# Designing a minibinder for a molybdopterin synthase subunit

The target is the molybdopterin synthase sulfur carrier subunit from Cyanobacteriota.

Target sequence: MTEPITIVVKLFAAYQEAYQVDQLTWQFPANSPVSCVLDRCLAEHPQLQNWRDLTRFGINLEFVSPQTLLQDGDEVVLIPPVSGG

Starting binder: DEDDEENLKYINELFREYGLNNISPDLMEVFMYYQKKIVERGMKKGLSVKEIKKKLEKKEKKMKAFVEKEKAQ

Predicted structure:
Amino acid sequence: MTEPITIVVKLFAAYQEAYQVDQLTWQFPANSPVSCVLDRCLAEHPQLQNWRDLTRFGINLEFVSPQTLLQDGDEVVLIPPVSGG
Amino acid sequence: DEDDEENLKYINELFREYGLNNISPDLMEVFMYYQKKIVERGMKKGLSVKEIKKKLEKKEKKMKAFVEKEKAQ
Repeated sequence: MTEPITIVVKLFAAYQEAYQVDQLTWQFPANSPVSCVLDRCLAEHPQLQNWRDLTRFGINLEFVSPQTLLQDGDEVVLIPPVSGG
Repeated sequence: DEDDEENLKYINELFREYGLNNISPDLMEVFMYYQKKIVERGMKKGLSVKEIKKKLEKKEKKMKAFVEKEKAQ
């Protein structure tokens, strides 16, 4: 019925540092919000928990809300905070 | 490294012209990635230089709006 979707996560900043790669290819259930990407990152790398409320989301070069649903083939960016300090 | 540093300086100067200042280097790297992708996609689709510049300008306005919204919090 619903098949899992496959997305690419392009990594920057602390997320790139934590994973030690430029990008990841992940699967999620259909109808998963983009915030699930961050949830997984923080579960796998708990040292990044302080970044949760500071991180924003991009899908396919557009700035989106955390509730925006992922679609098969999406490219996701976890967008770091505007100010460094 | 030197090319990345030079590109970062250029992008930072461009954002200052649009009233975008004092953004983090990490966010600037994301914006550079988006601009690069817009150019690459446009060239692959056979768009003219003029068409690609219009897409870049449109994205830069969205970047400005994003930055202003986040700074207003």

All structures and effects described here are computed predictions, untested by experiment.

## Helix 2 and the preceding loop

What happens on changing the binder's serine 24 to alanine in the loop and tyrosine 33 to glutamate in helix 2?

Prediction: Predicted binding is greatly reduced, so the start remains the running best. Ser24 hydrogen-bonds to the backbone of target Pro81 and Val82, while Tyr33 lies against target Lys10 and Phe12 and hydrogen-bonds to Glu75. The variant cannot be placed reliably. Losing the ring and bringing an acid near Glu75 may contribute, but neither replacement is isolated.

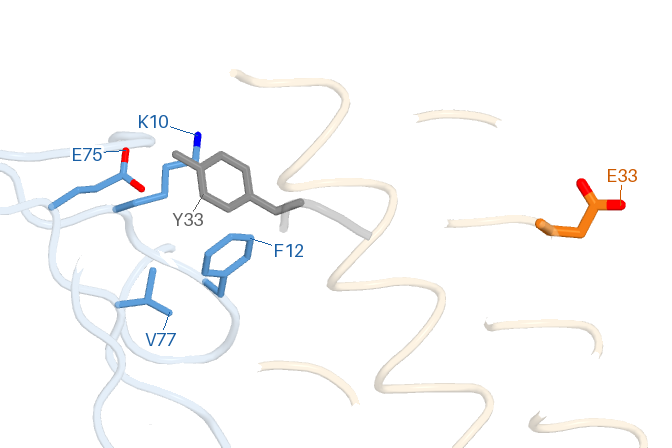
Tyrosine 33 (gray, old) to glutamate (orange, new), overlaid on the earlier pose beside target Lys10, Phe12, Glu75 and Val77 (blue). In every panel, a dashed line is a polar contact in that particular model; the discussion ignores those that don't recur across predictions.

How does helix 2 respond to leucine 27 to alanine with phenylalanine 31 to methionine?

Prediction: The pair is predicted to be harmless, but is not kept. Ala27 still meets target Val82, and Met31 takes over the contact with target Phe63, suggesting that other nonpolar side chains can serve here.

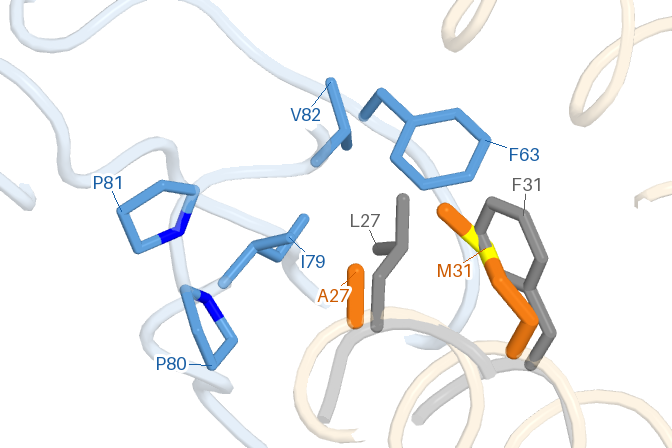
Leucine 27 to alanine and phenylalanine 31 to methionine, near target Phe63 and Val82.

What about leucine 27 to glutamine alone?

Prediction: This variant is predicted to bind far more weakly and is dropped. Gln27 keeps leucine's contact with target Val82, reaches Pro81 and hydrogen-bonds to the Pro80 backbone. However, binder Ser24 loses its backbone bond to Val82. One new hydrogen bond may not repay the cost of placing a polar amide in nonpolar surroundings.

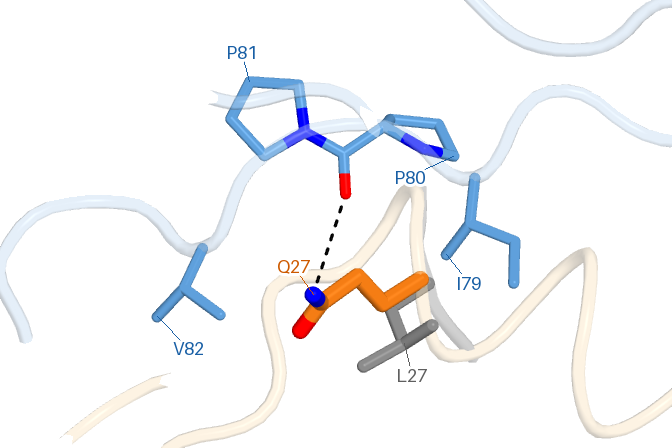
Leucine 27 to glutamine, beside target Pro80, Pro81 and Val82.

What follows from tyrosine 33 to tryptophan with tyrosine 34 to methionine?

Prediction: Predicted binding is improved, and this becomes the running best. Trp33 gives up the hydrogen bond to target Glu75 but keeps tyrosine's neighbors and adds Leu61 and Val77. Position 34 stays on target Leu61 and trades Val77 for Phe63, while binder Lys37 gains a salt bridge to target Glu75. Broader nonpolar coverage plausibly explains the pair's gain.

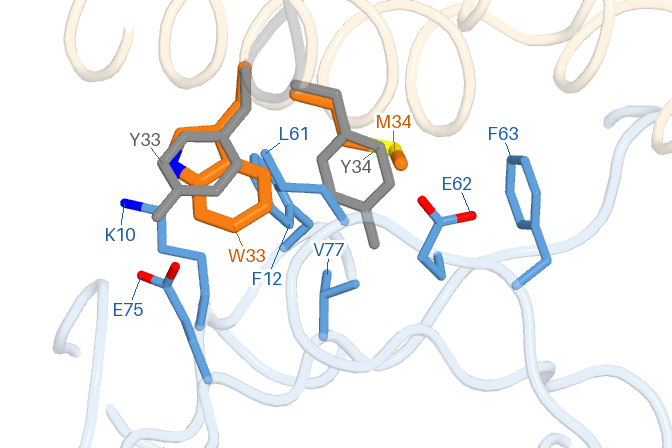
Tyrosine 33 to tryptophan and tyrosine 34 to methionine, with target Phe12, Leu61, Phe63, Glu75 and Val77.

What does changing the new methionine 34 to serine do?

Prediction: The predicted effect is strongly negative, so Met34 stays. Methionine spans target Leu61 and Phe63, whereas short, polar serine only grazes Leu61. Binder Phe31 also loses target Phe63. This patch appears to need hydrophobic bulk.

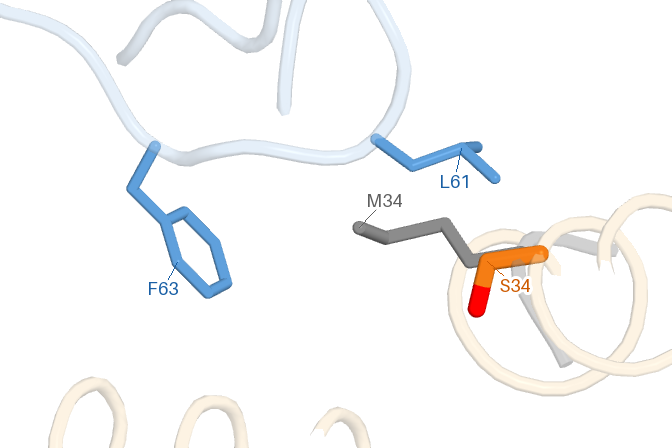
Methionine 34 to serine, beside target Leu61 and Phe63.

How does serine 24 to leucine fare alongside aspartate 26 to methionine, early in helix 2?

Prediction: The variant is a poorer predicted binder and is set aside. Leu24 lies along target Val82, Ser83 and Gly84 but loses serine's hydrogen bonds. Met26 keeps target Ala13 and Pro80 and adds Trp51. The extra contacts apparently fail to compensate, though either replacement could be responsible.

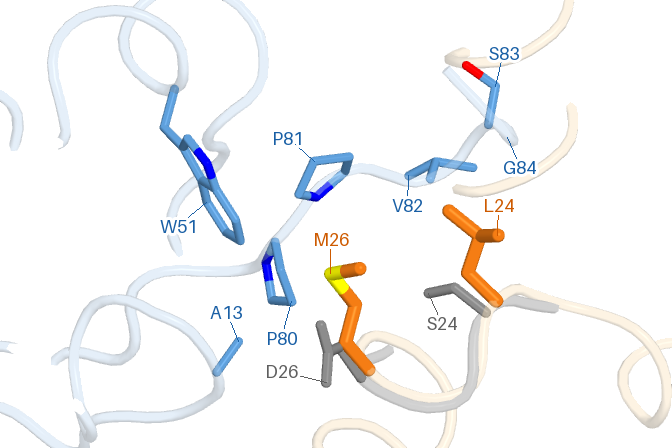
Serine 24 to leucine and aspartate 26 to methionine, near target Ala13, Trp51, Pro80 and Val82.

What comes of leucine 27 to methionine with valine 67 to tyrosine in helix 3?

Prediction: The pair is predicted to be very harmful and is discarded. Met27 reaches target Ile79 as well as Val82, and Tyr67 rests on Val82, which valine only brushes. Binder Lys71 loses that same target residue. Crowding is possible, but the contacts do not settle the cause.

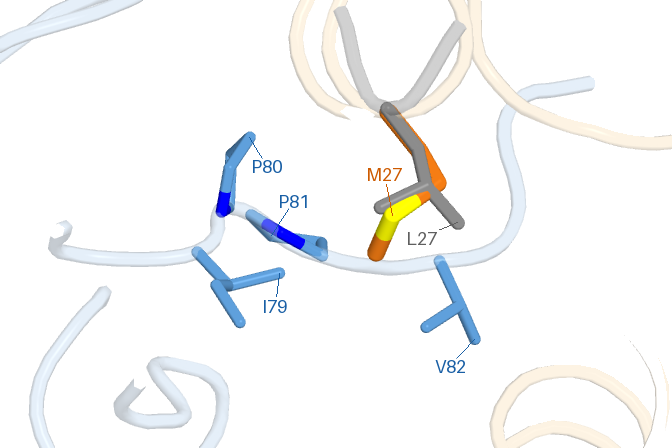
Leucine 27 to methionine, beside target Ile79 and Val82.

## The periphery and the edge near target Leu61

What is the effect of glutamate 2 to proline, in the binder's opening loop?

Prediction: It is predicted to be helpful, and Pro2 joins the running best. Neither residue touches the target consistently, so contacts do not explain the gain.

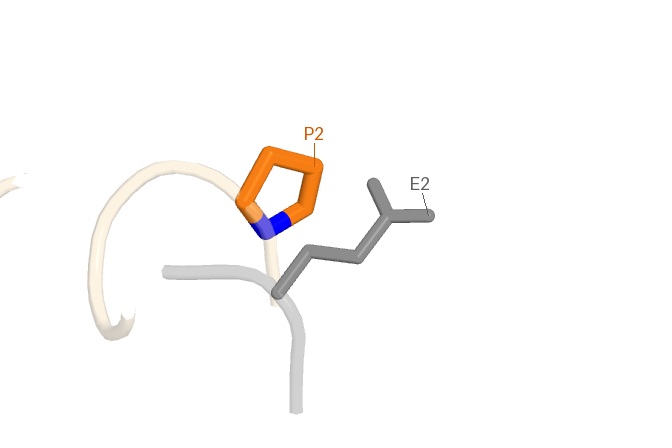
Glutamate 2 to proline, with no target residue close enough to show.

And glutamate 17 to lysine in helix 1, with lysine 59 to glutamine in helix 3?

Prediction: The variant is predicted to bind more tightly, and both replacements carry forward. Position 17 has no lasting target contact either way. Gln59 keeps the hydrogen bond to the target's Leu61 backbone but loses the salt bridge to Glu62. Binder Ile38 gains target Leu61, and binder Lys62 gains target Phe63. That packing may help, though neither replacement can be credited alone.

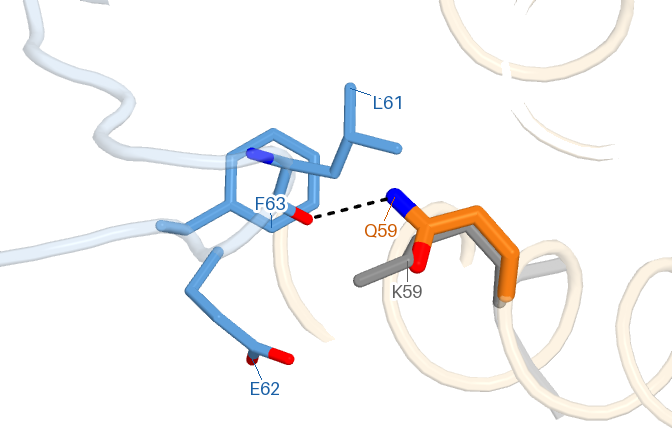
Lysine 59 to glutamine, near target Leu61, Glu62 and Phe63.

Does lysine 71 to arginine, late in helix 3, matter?

Prediction: Predicted binding is essentially unchanged, and Lys71 stays. Both long, positive side chains lean on target Val82.

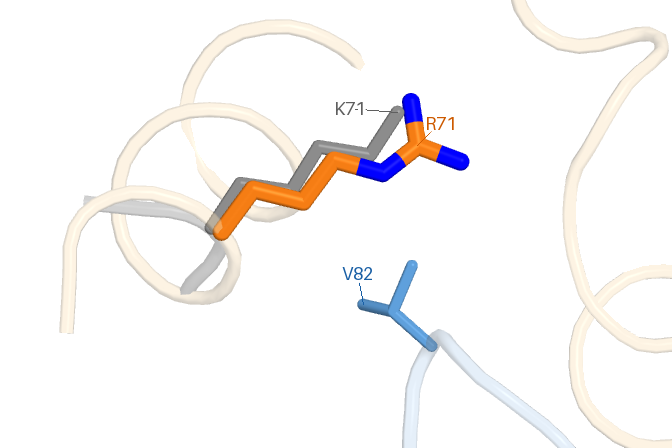
Lysine 71 to arginine, beside target Val82.

What about valine 39 to alanine in helix 2?

Prediction: The predicted effect is neutral, leaving Val39 in place. Neither side chain steadily engages the target.

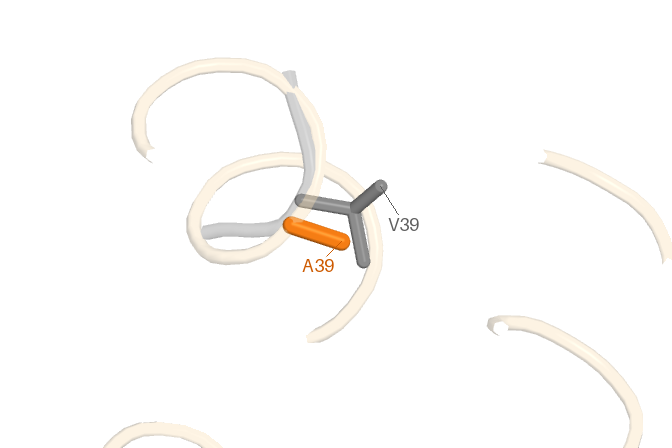
Valine 39 to alanine, with no target residue nearby.

How does arginine 41 to lysine, further along that helix, fare?

Prediction: It is predicted to be harmless, though Arg41 is retained. Lysine loses arginine's salt bridge to target Glu75. That bridge seems dispensable, perhaps because binder Lys37 also pairs with this acid.

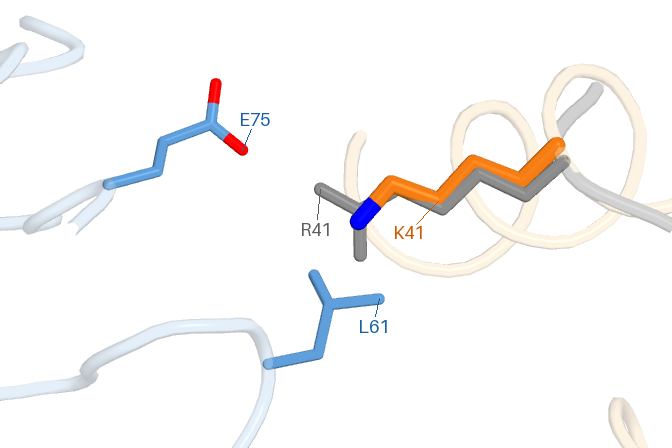
Arginine 41 to lysine, near target Leu61 and Glu75.

## The helices against the target's strands

What does phenylalanine 66 to tyrosine do in helix 3?

Prediction: Predicted binding is about the same, so Phe66 remains. Either ring sits against target Arg56, Phe63 and Ile79, and the added hydroxyl finds no hydrogen-bond partner on the target.

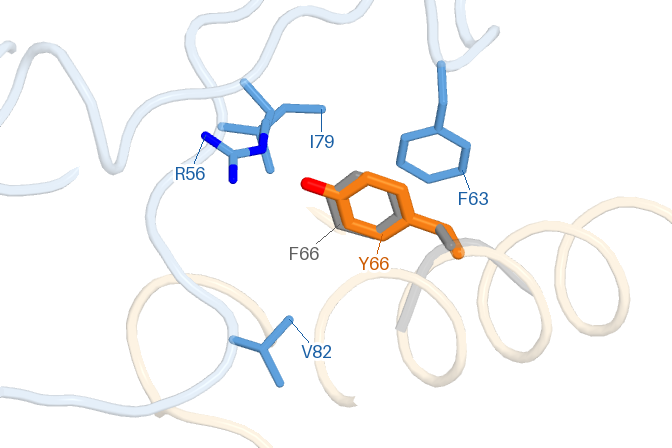
Phenylalanine 66 to tyrosine, with target Arg56, Phe63 and Ile79.

What results from tryptophan 33 to aspartate with phenylalanine 66 to valine?

Prediction: This is a far poorer predicted binder and is dropped. Trp33 covers the target patch around Phe12 and Val77, and Phe66 the one around Phe63 and Ile79. With both rings gone, no dependable bound arrangement emerges. Lost packing and an acid near target Glu75 are plausible causes.

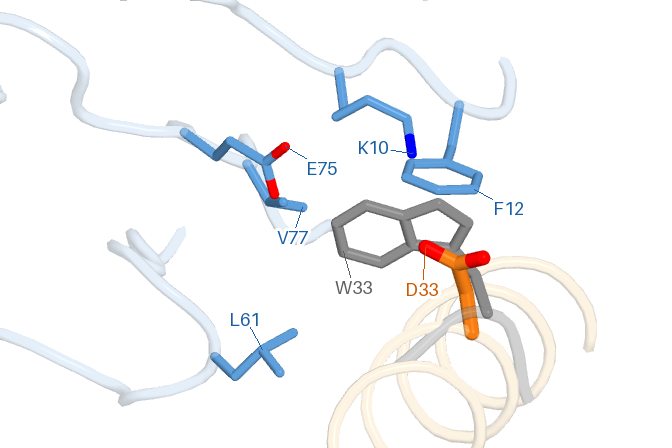
Tryptophan 33 to aspartate, with target Lys10, Phe12, Leu61, Glu75 and Val77.

How about lysine 37 to isoleucine in helix 2 and glutamate 70 to lysine in helix 3?

Prediction: Predicted binding is reduced, and the running best stands. Ile37 keeps target Leu61 but cannot pair with Glu75. At position 70, a salt bridge to target Arg56 gives way to neighboring positive charges. Repulsion is a likely contributor, although it is not tested separately.

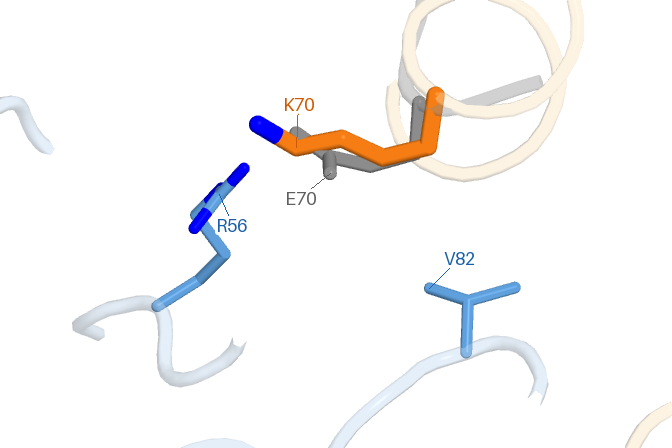
Glutamate 70 to lysine, beside target Arg56 and Val82.

What happens with phenylalanine 66 to alanine and glutamate 70 to aspartate?

Prediction: The predicted effect is sharply negative, and neither is kept. Asp70 preserves the bridge to target Arg56, but Ala66 loses target Phe63 and Ile79 and scarcely reaches Arg56. The missing ring is the likelier cause, though binder Lys37 also loses its salt bridge and binder Lys69 approaches the like-charged Arg56.

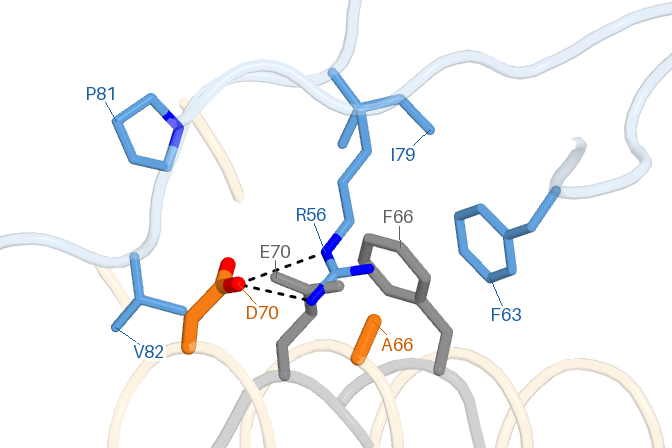
Phenylalanine 66 to alanine and glutamate 70 to aspartate, near target Arg56, Phe63 and Ile79.

## The binder loop near target Val82

What follows from isoleucine 23 to valine in the loop, with valine 39 to alanine?

Prediction: The pair is predicted to be harmless but is not adopted. Position 23 loses a marginal contact with target Val82, as binder Val67 also parts from that residue. Position 39 stays out of the interface.

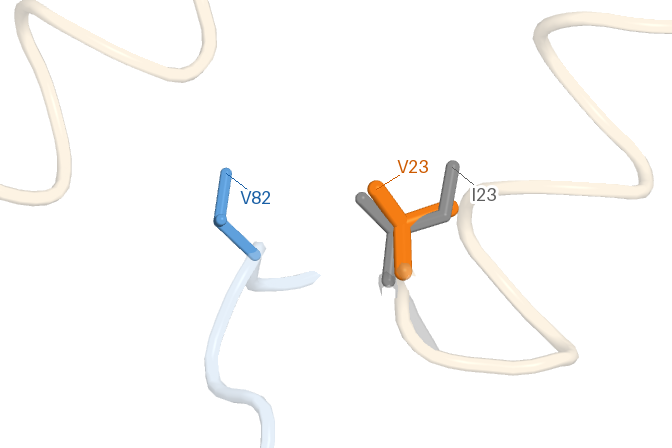
Isoleucine 23 to valine, near target Val82.

What if isoleucine 23 to valine comes instead with glutamate 5 to arginine in helix 1?

Prediction: Predicted binding is effectively unchanged, as is the running best. Val23 skims target Val82 much as isoleucine does, and position 5 makes no stable target contact with either charge.

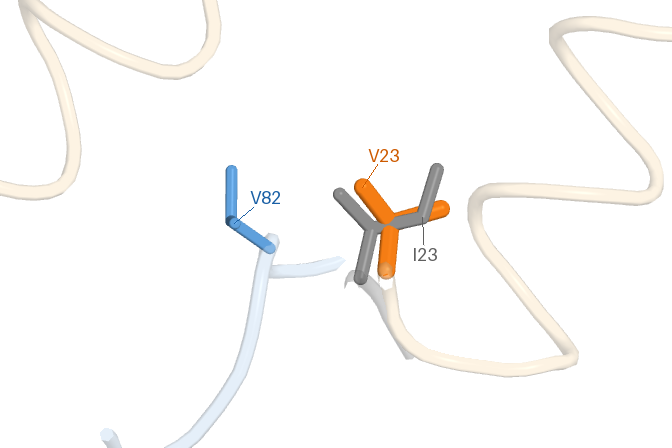
Isoleucine 23 to valine in this variant, beside target Val82.

How does serine 24 to leucine fare with lysine 37 to leucine?

Prediction: The variant is a comparable predicted binder and is not carried forward. Leu24 exchanges hydrogen bonds for contact with target Val82 and Ser83. Leu37 loses the bridge to target Glu75 and only brushes Leu61. These polar links therefore seem replaceable, which casts suspicion on Met26 in the earlier Leu24 variant without proving it responsible.

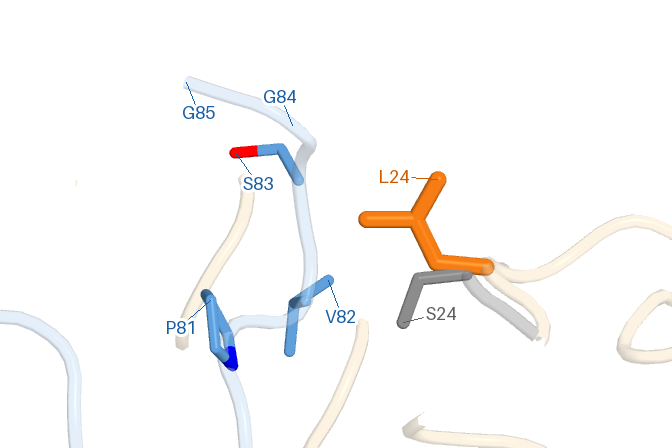
Serine 24 to leucine, along target Pro81, Val82 and Ser83.

## The whole interface

The overall best design carries glutamate 2 to proline, glutamate 17 to lysine, tyrosine 33 to tryptophan, tyrosine 34 to methionine and lysine 59 to glutamine. It is a far better predicted binder than the start, with a confidently modelled interface.

Final binder: DPDDEENLKYINELFRKYGLNNISPDLMEVFMWMQKKIVERGMKKGLSVKEIKKKLEKQEKKMKAFVEKEKAQ

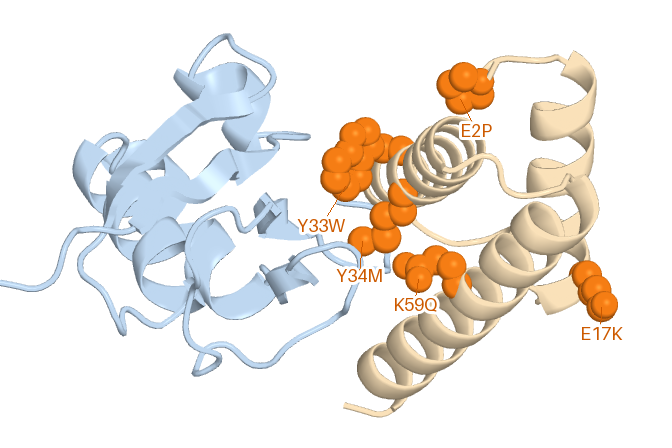
The final complex, with the target pale blue, the binder pale orange and side chains that differ from the start as orange spheres.

The predictions favor broad nonpolar coverage by two helices: a large aromatic at binder position 33 over target Phe12 and Val77, hydrophobic bulk at 34 against target Leu61 and Phe63, and an aromatic at 66 against target Arg56, Phe63 and Ile79. Beside target Val82, leucine or alanine suits position 27.

Around this core, they favor an acid at 70 facing target Arg56 and accept glutamine at 59 bonding to the target's Leu61 backbone. The polar links from binder positions 24, 37 and 41 look more negotiable, and Pro2 is favored for reasons the contacts leave open.

They argue against serine at 34 and glutamine at 27. Less certainly, because these come in pairs, they also disfavor acids at 33, small side chains at 66, a positive charge at 70, methionine at 26, and methionine at 27 combined with tyrosine at 67.